# Side-chain swaps in an antibody against a DUF7352 protein

The surface this antibody covers is a patch of strands and loops, where exposed proline and tryptophan rings lie among polar and charged side chains. It belongs to a DUF7352 domain-containing protein from *Deinococcus cavernae*.

Target sequence: MPHILTEHPLNLDEPTQLRLPSGARVVNITVQHKNGAQTPILVVRSDRQERRSSVPRTFILVTPGQDVPEAAKYLGLLSAPWLHRHVLEVM

Starting antibody Fv: VH: EVQLVQSGAEVKEPGSSVKVSCKASGGTFSDYVISWVRQAPGQGLEWMGVILPKKGDTNYAQKFQGRVTITADESTTTVYMELSSLRSDDTALYYCARSLTRFLDYYPPGDGFDPWGQGTLVTVSS VL: AIRMTQSPSSLSASVGDRVTITCRASQSYYIKVNWYQQKPGKAPKVLIYGTSNLQSGVPSRFSGSGSGTDFTLTISRLQPEDFATYYCQQTRDGKTSFGGGTKVEIK

Folding the sequences together gives this model.
Amino acid sequence: MPHILTEHPLNLDEPTQLRLPSGARVVNITVQHKNGAQTPILVVRSDRQERRSSVPRTFILVTPGQDVPEAAKYLGLLSAPWLHRHVLEVM
Amino acid sequence: EVQLVQSGAEVKEPGSSVKVSCKASGGTFSDYVISWVRQAPGQGLEWMGVILPKKGDTNYAQKFQGRVTITADESTTTVYMELSSLRSDDTALYYCARSLTRFLDYYPPGDGFDPWGQGTLVTVSS
Amino acid sequence: AIRMTQSPSSLSASVGDRVTITCRASQSYYIKVNWYQQKPGKAPKVLIYGTSNLQSGVPSRFSGSGSGTDFTLTISRLQPEDFATYYCQQTRDGKTSFGGGTKVEIK
């Protein structure tokens, strides 16, 4: 069954709302480095057969000491010289 | 007591480039980040970008992306800022400034600047 | 990037007055603000760091406070040497922004 990887920039200071295929999985978070800019990237794996479906999903980037929503899934830490953020999905 | 000493004033033609130096004396600056901030006549402070001299990593303000290059030479404890494609509205006093805190793994939010260089006046003729 | 909106842009005050300068951040979480004084022909000088901490050698008539999006610098009894321009500043995600400045002039 073929799967596709897609990459999605994340907002630093406000929630990122993405429309993703049903059953899409976050498989990585990473930092894109280009011309002195560090952009947080969500890497999503989806089933090619589910590409027509569209489910809203919400992601936030938080810093240490910031309150985390009770219904949130931790995805990981992005850390680079100019970017230090924890990534969560708001459920 | 670290002091930041900058290169002298420059007069430039439109379309040219300028490279300003900032040398640390009386201590090291490689464990800190160095920012460049400019101030046009009668105007406020405008941040241009930052370098971590120890690793060479840089981060630039969007306004200057593609025109500014910040570099460091650890052997001479000197940081450079180069601004290309100069326009008359680039006429300003250019400062370098050291972070208040030492860099560990990332540049911490809320950090400030102390000390500042004396400033370098760059005049772009019209 | 976080924008800092500083007000007022200028003010006139007398020696002995209580002066309050404000900065508003465009984003509403976990920032700290630094405050600088700049006199004509001089580089800025840090007065307050981390929102409320007085820098060594700075007179205690200067104080800072704030949280969320709203931050203030207060001079409790203005002195002749306090006529200057004041800037707020924040850094987050390796990017820095300054407020537009407040020029404090003698009345």

All structures and outcomes here are computed, and none has been measured. Numbering runs sequentially along each chain rather than following an antibody scheme. Antibody residues are marked heavy-chain or light-chain, and the rest are the target's. Each design is compared with the parent sequence, meaning the best so far.

## Heavy-chain Y106R; light-chain Y29F, R92P

Heavy-chain Tyr106, in CDR-H3, rests against target Pro81 and His84. Light-chain Tyr29, in CDR-L1, hydrogen-bonds to Asp13 and Arg85, while light-chain Arg92, in CDR-L3, forms a salt bridge with Asp13.

The prediction: a worse binder. No reliable pose emerges, though phenylalanine lacks tyrosine's hydroxyl and proline cannot supply the salt bridge.

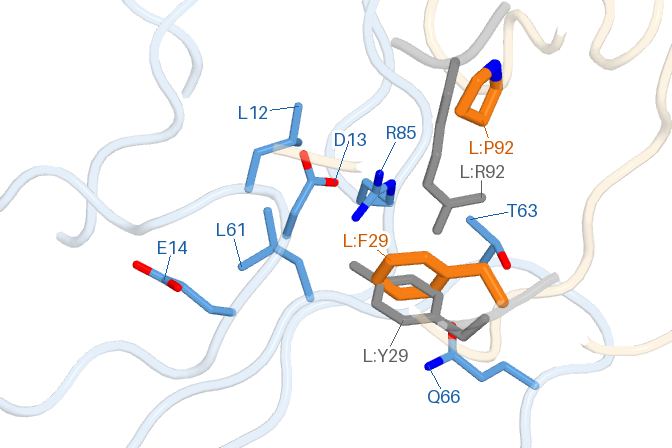
Light-chain Y29F and R92P near Asp13, Gln66 and Arg85, with old side chains gray, new ones orange and target residues blue. The close-ups each come from a single predicted structure, whose polar contacts are dashed; the text follows the consensus of the predictions, so the two can differ.

## Heavy-chain F103L; light-chain R92K, G94Y

Heavy-chain Phe103 contacts Pro81, light-chain Arg92 pairs with Asp13, and light-chain Gly94 grazes Trp82.

This variant is one to drop, predicted to bind far worse. Its placement is uncertain. Lysine preserves the charge, so crowding by the new tyrosine is one possible cause.

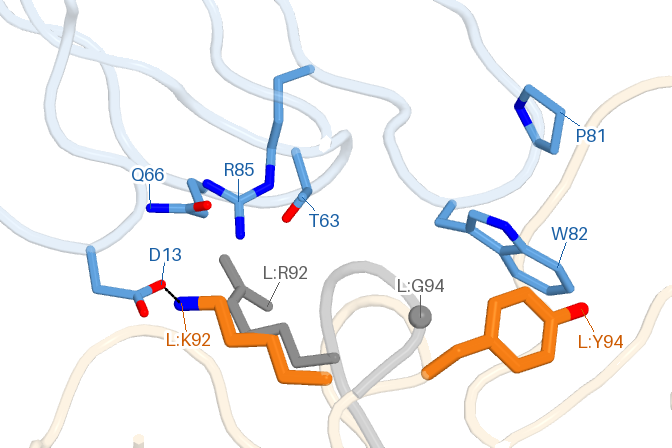
Light-chain R92K and G94Y near target Asp13, Trp82 and Arg85.

## Heavy-chain D57S, T58I, Y106A

In CDR-H2, heavy-chain Asp57 touches Pro81 and Trp82, and the backbone of heavy-chain Thr58 hydrogen-bonds to Trp82. Heavy-chain Tyr106 covers Pro81 and His84.

With these swaps, the binder likely ranks below the parent sequence. There is no dependable pose, but trimming tyrosine to alanine plausibly sacrifices packing.

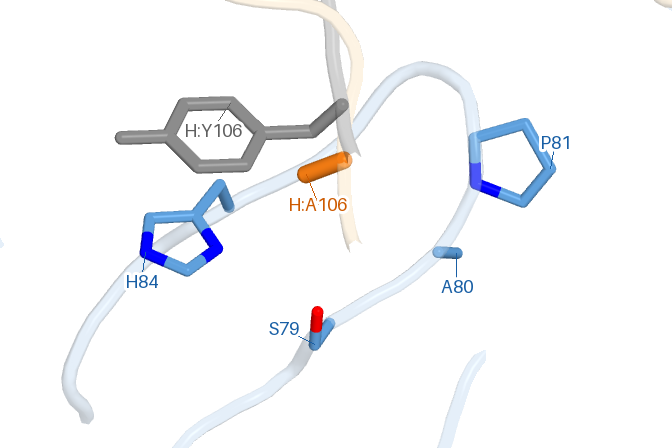
Heavy-chain Y106A beside target Pro81 and His84.

## Heavy-chain D57L; light-chain Y29H, Y30W

Heavy-chain Asp57 lies against Pro81 and Trp82. Light-chain Tyr29 bonds to Asp13 and Arg85 and touches Gln66, while light-chain Tyr30 only brushes Thr63 and Pro64.

The predicted effect is affinity-enhancing, and this design becomes the parent sequence. Light-chain Trp30 settles against Thr63, Pro64 and His84, although light-chain His29 retains only Gln66. Heavy-chain Leu57 meets the same rings as aspartate did, and heavy-chain Leu52 gains Pro81. A broader aromatic face and less charge beside nonpolar rings may outweigh the lost hydrogen bonds.

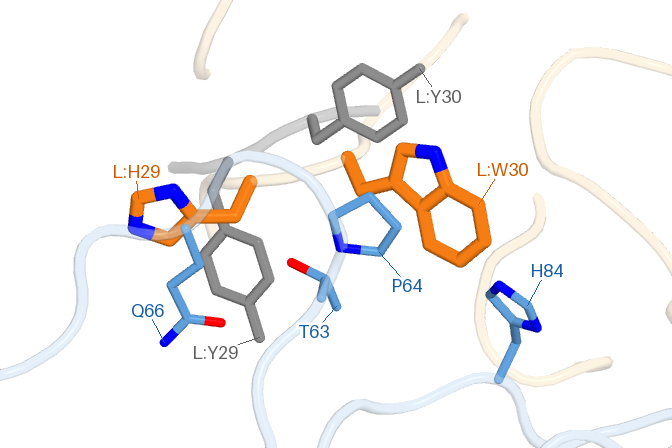
Light-chain Y29H and Y30W near target Thr63, Pro64, Gln66 and His84, with the old binder overlaid on the new pose.

## Heavy-chain F103Y, D105E; light-chain W30Y

Heavy-chain Phe103 contacts Pro81, heavy-chain Asp105 skims Ser79 through Pro81, and light-chain Trp30 spans Thr63, Pro64 and His84.

The computed result: a far worse binder. Light-chain Tyr30 meets Gly65 and Gln66 instead. Heavy-chain Tyr106 leaves Pro81 and His84, and heavy-chain Tyr107 loses its backbone hydrogen bond to Pro81, suggesting that CDR-H3 sits less well.

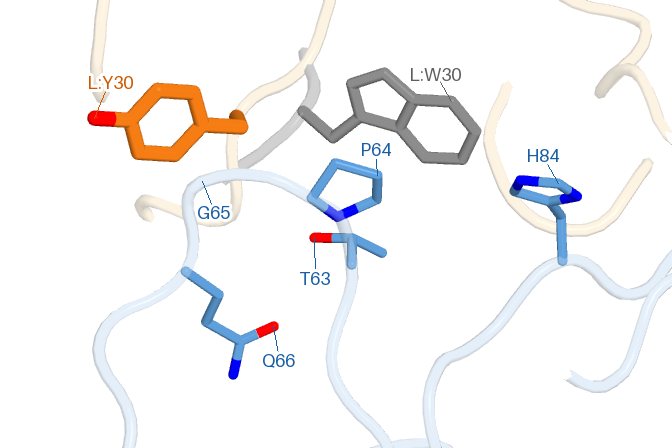
Light-chain W30Y beside target Thr63 through Gln66 and His84.

## Heavy-chain L57E; light-chain W30Y, D93N

Heavy-chain Leu57 touches Pro81 and Trp82, and light-chain Trp30 covers Thr63, Pro64 and His84. Light-chain Asp93 forms a salt bridge with Arg85 but sits near the negative Asp13.

This variant is dropped, with much weaker binding expected. Light-chain Asn93 hydrogen-bonds to both charged neighbours, heavy-chain Glu57 loses Trp82, and light-chain Tyr30 shifts to Gly65 and Gln66. New hydrogen bonds apparently cannot repay the lost packing and salt bridge.

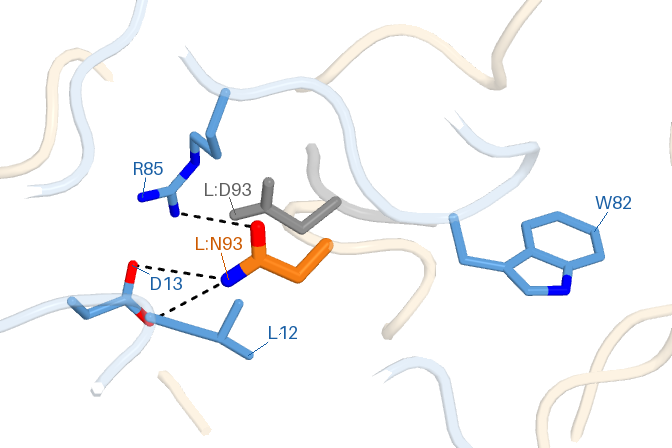
Light-chain D93N among target Leu12, Asp13, Trp82 and Arg85.

## Heavy-chain L57V, Y106L; light-chain H29Y

Heavy-chain Leu57 and Tyr106 share Pro81, also reaching Trp82 and His84 respectively. Light-chain His29 touches Gln66.

With these swaps, the binder likely ranks far below the parent sequence. Its contacts cannot be assigned confidently. Both heavy-chain replacements are hydrophobic but smaller, so reach and shape may matter.

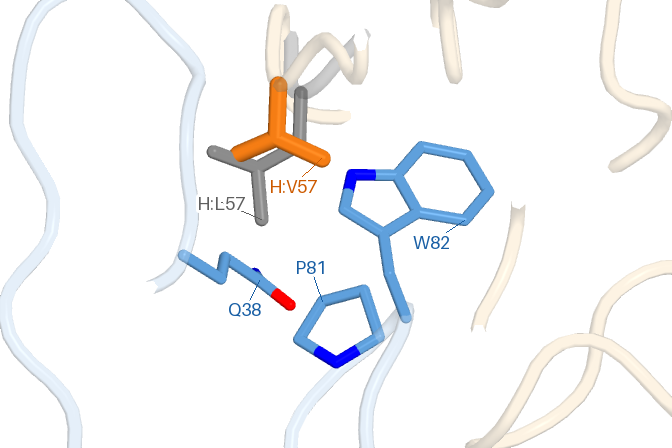
Heavy-chain L57V near target Gln38, Pro81 and Trp82.

## Heavy-chain D105A, Y106I, Y107K

Heavy-chain Asp105 grazes Ser79 through Pro81, and heavy-chain Tyr106 covers Pro81 and His84. Heavy-chain Tyr107 touches Trp82 and bonds backbone to backbone with Pro81.

The modelled effect is strongly affinity-reducing. Heavy-chain Lys107 keeps both interactions, but heavy-chain Ile106 and Leu52 lose Pro81, and heavy-chain Thr58 bonds to Gly36 instead of Trp82. The grip on the Pro81–Trp82 loop seems to loosen.

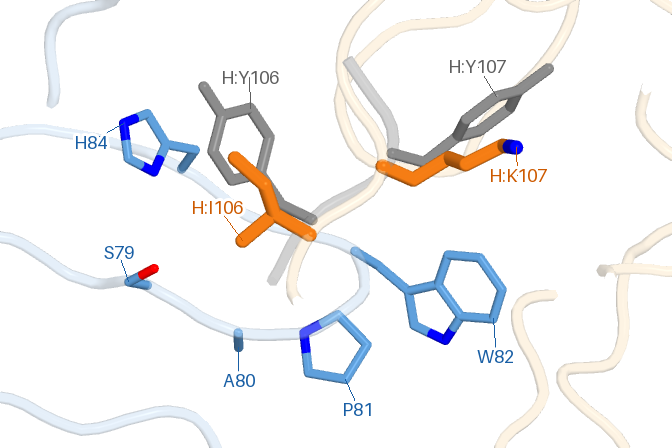
Heavy-chain Y106I and Y107K around target Pro81, Trp82 and His84.

## Heavy-chain V33Y, D105N; light-chain H29T

Heavy-chain Val33, in CDR-H1, contacts Trp82. Heavy-chain Asp105 skims Ser79 through Pro81, and light-chain His29 meets Gln66.

The prediction: a worse binder. All three replacements keep the same partners, so the contacts do not explain the decline.

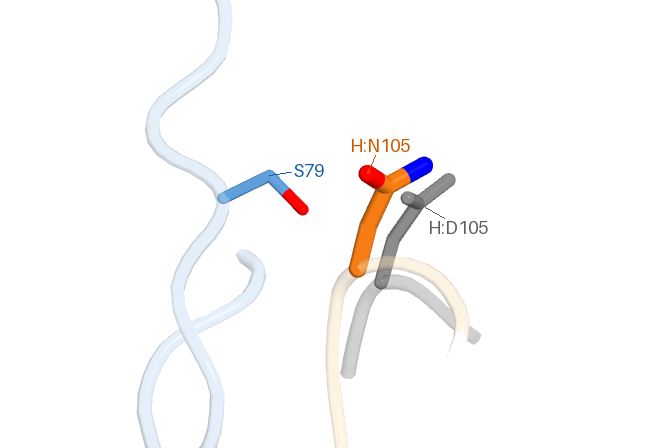
Heavy-chain D105N beside target Ser79.

## Heavy-chain L52Y, T58V; light-chain W30Y

Heavy-chain Leu52 leans on Pro81 and Trp82, heavy-chain Thr58 bonds to Trp82, and light-chain Trp30 spans Thr63, Pro64 and His84.

This variant is discarded, predicted to bind far worse. Heavy-chain Val58 keeps the backbone bond, but heavy-chain Tyr52 loses Pro81 and light-chain Tyr30 again moves to Gly65 and Gln66. Either packing change could contribute.

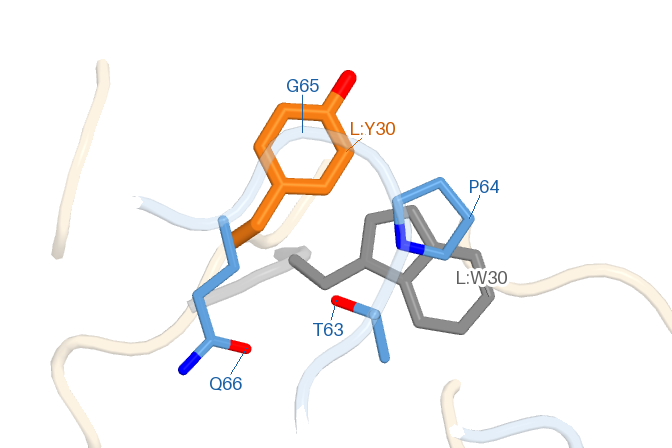
Light-chain W30Y near target Thr63 through Gln66, with the old binder overlaid on the new pose.

## Heavy-chain L57F, F103I, Y106F

Heavy-chain Leu57, Phe103 and Tyr106 all touch Pro81. The leucine also meets Trp82, and the tyrosine His84.

With these swaps, the binder likely ranks alongside the parent sequence, which is retained. Heavy-chain Phe106 keeps both contacts, suggesting the hydroxyl is dispensable. Heavy-chain Phe57 adds His33 and heavy-chain Asp105 bonds to Ser79, perhaps offsetting the loss of steady contact at heavy-chain Ile103.

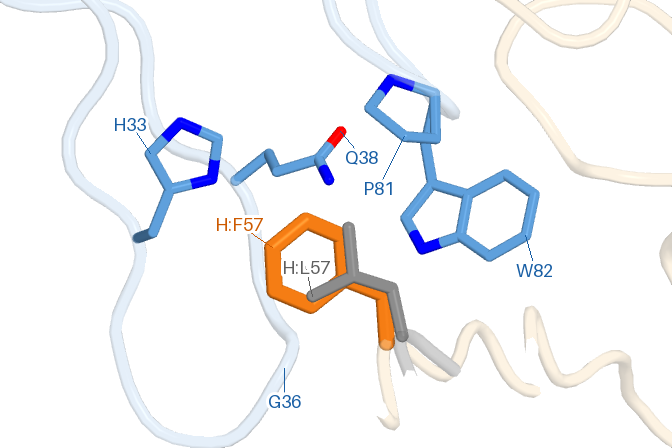
Heavy-chain L57F near target His33, Pro81 and Trp82.

## Heavy-chain T58F, F103Y; light-chain G94L

Heavy-chain Thr58 bonds through its backbone to Trp82, which light-chain Gly94 brushes. Heavy-chain Phe103 rests on Pro81.

The computed effect is strongly affinity-reducing. No trustworthy pose results, but every swap adds bulk near Pro81 and Trp82, making crowding plausible.

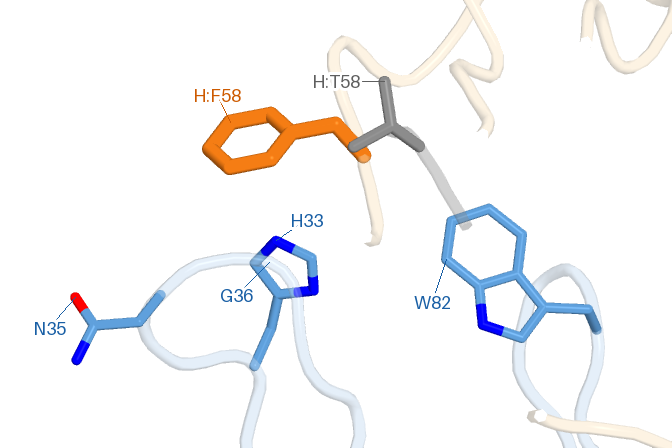
Heavy-chain T58F near target His33, Asn35, Gly36 and Trp82.

## Heavy-chain L52S, Y106D, Y107D

Together, heavy-chain Leu52, Tyr106 and Tyr107 cover Pro81, Trp82 and His84.

The expected result: a far worse binder. The pose is unresolved. Small polar side chains probably cover these rings poorly, and burying aspartate carries the cost of stripping water from a charge.

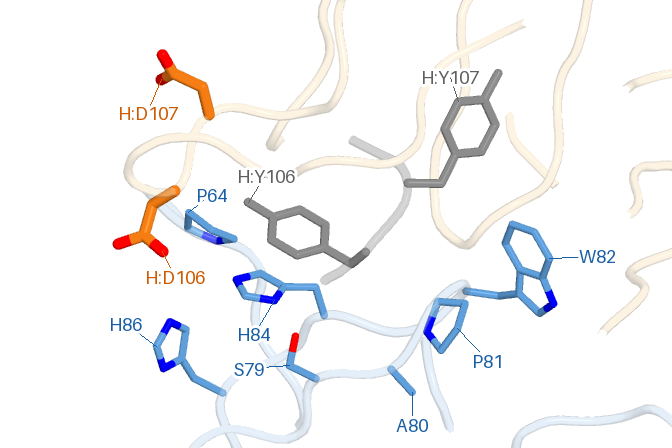
Heavy-chain Y106D and Y107D near target Pro81, Trp82 and His84, with the variant overlaid on the parent's pose.

## Heavy-chain L57I, T58G, F103M

Heavy-chain Leu57 contacts Pro81 and Trp82, heavy-chain Thr58 bonds to Trp82, and heavy-chain Phe103 touches Pro81.

This variant is a keeper, predicted to bind better, and becomes the parent sequence. Heavy-chain Ile57 meets His33 and Trp82, heavy-chain Met103 keeps Pro81, and heavy-chain Gly58 preserves the backbone bond. Heavy-chain Tyr60, in the framework, now touches Asn35 and Gly36 and bonds backbone to backbone with Gly36. Glycine may allow this closer approach, though no design isolates its effect.

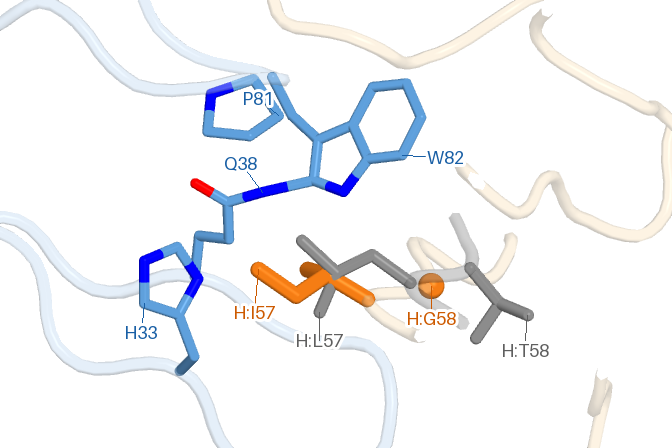
Heavy-chain L57I and T58G near target His33, Pro81 and Trp82.

## Heavy-chain V33M, V50L, L52V

Heavy-chain Val33, Val50 and Leu52 cradle Trp82, with the leucine also reaching Pro81.

With these swaps, the binder likely ranks far below the parent sequence. It cannot be placed reliably. All three positions stay hydrophobic, which suggests that the cradle's shape matters.

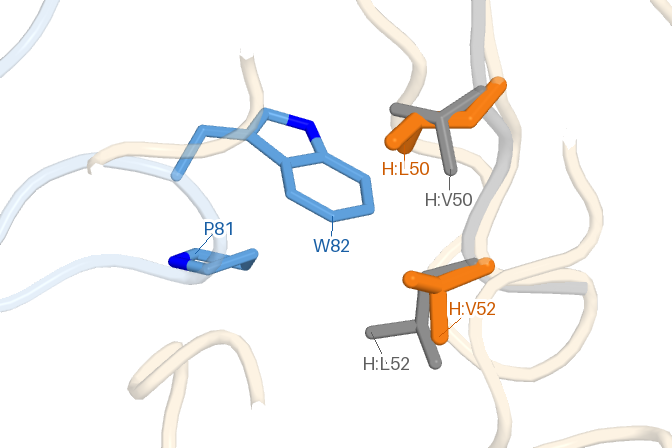
Heavy-chain L52V and V50L beside target Pro81 and Trp82, with the variant overlaid on the parent's pose.

## Heavy-chain G58S, D105K; light-chain W30I

Heavy-chain Gly58 bonds to Trp82, heavy-chain Asp105 grazes Ala80 and Pro81, and light-chain Trp30 covers Thr63, Pro64 and His84.

The predicted effect is affinity-reducing. Heavy-chain Ser58 keeps the bond, but light-chain Ile30 makes no lasting contact. Heavy-chain Leu52, Ile57 and Tyr60 lose Pro81, His33 and Asn35 respectively, so thinner packing on both chains may be responsible.

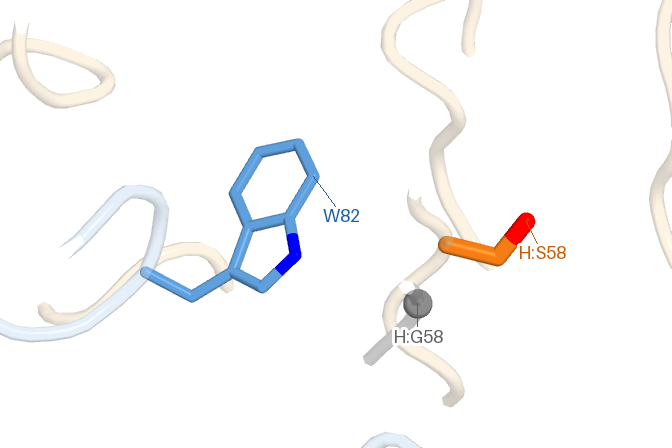
Heavy-chain G58S beside target Trp82.

## Heavy-chain Y106Q; light-chain W30L, R92W

Heavy-chain Tyr106 lies on Pro81 and His84, and light-chain Trp30 on Thr63, Pro64 and His84. Light-chain Arg92 pairs with Asp13 and touches Thr63.

The prediction: a worse binder. Heavy-chain Gln106 keeps its partners and adds a hydrogen bond to His84. However, light-chain Leu30 has no steady contact and light-chain Trp92 lacks the salt bridge, losses that probably outweigh the gain.

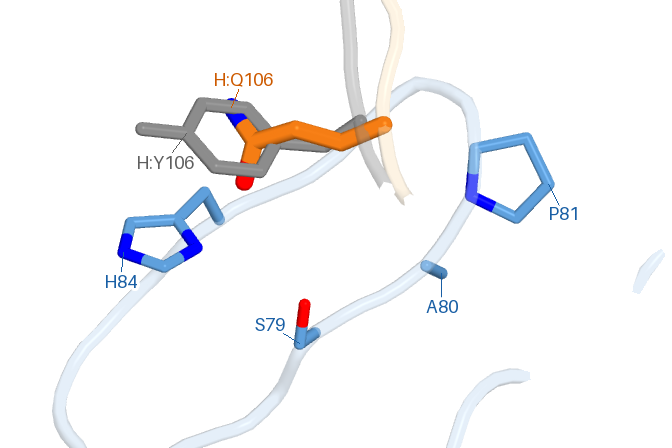
Heavy-chain Y106Q near target Pro81 and His84.

## What the predictions favor

The best design carries heavy-chain D57I, T58G and F103M with light-chain Y29H and Y30W. It is predicted to bind far better than the starting antibody, and its interface is modelled with moderate confidence.

Final sequence: VH: EVQLVQSGAEVKEPGSSVKVSCKASGGTFSDYVISWVRQAPGQGLEWMGVILPKKGIGNYAQKFQGRVTITADESTTTVYMELSSLRSDDTALYYCARSLTRMLDYYPPGDGFDPWGQGTLVTVSS VL: AIRMTQSPSSLSASVGDRVTITCRASQSHWIKVNWYQQKPGKAPKVLIYGTSNLQSGVPSRFSGSGSGTDFTLTISRLQPEDFATYYCQQTRDGKTSFGGGTKVEIK

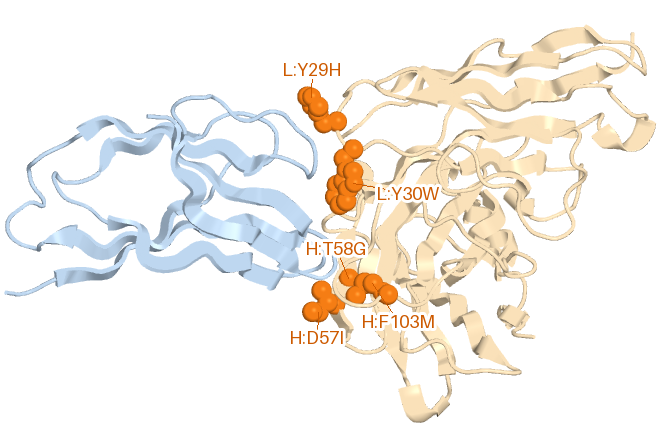
The final complex, with the target pale blue, the binder pale orange and side chains that differ from the start as orange spheres.

Because the swaps come in groups, preferences at single positions remain inferences. The predictions favor a fitted hydrophobic cradle around target Pro81 and Trp82, built from heavy-chain Val33, Val50, Leu52, Ile57, Met103 and Tyr107, with an aromatic ring at heavy-chain position 106. Heavy-chain Gly58, Tyr60 and Tyr107 and light-chain Gly94 add backbone hydrogen bonds.

Beside this core, they favor the broad ring of light-chain Trp30 across Thr63, Pro64 and His84, and complementary charges at light-chain Arg92 and Asp93 facing Asp13 and Arg85. They argue against shrinking that tryptophan, breaking those salt bridges, putting bulk on either glycine, reshaping the cradle at heavy-chain positions 33, 50 and 52, or pressing charge against Pro81 and Trp82.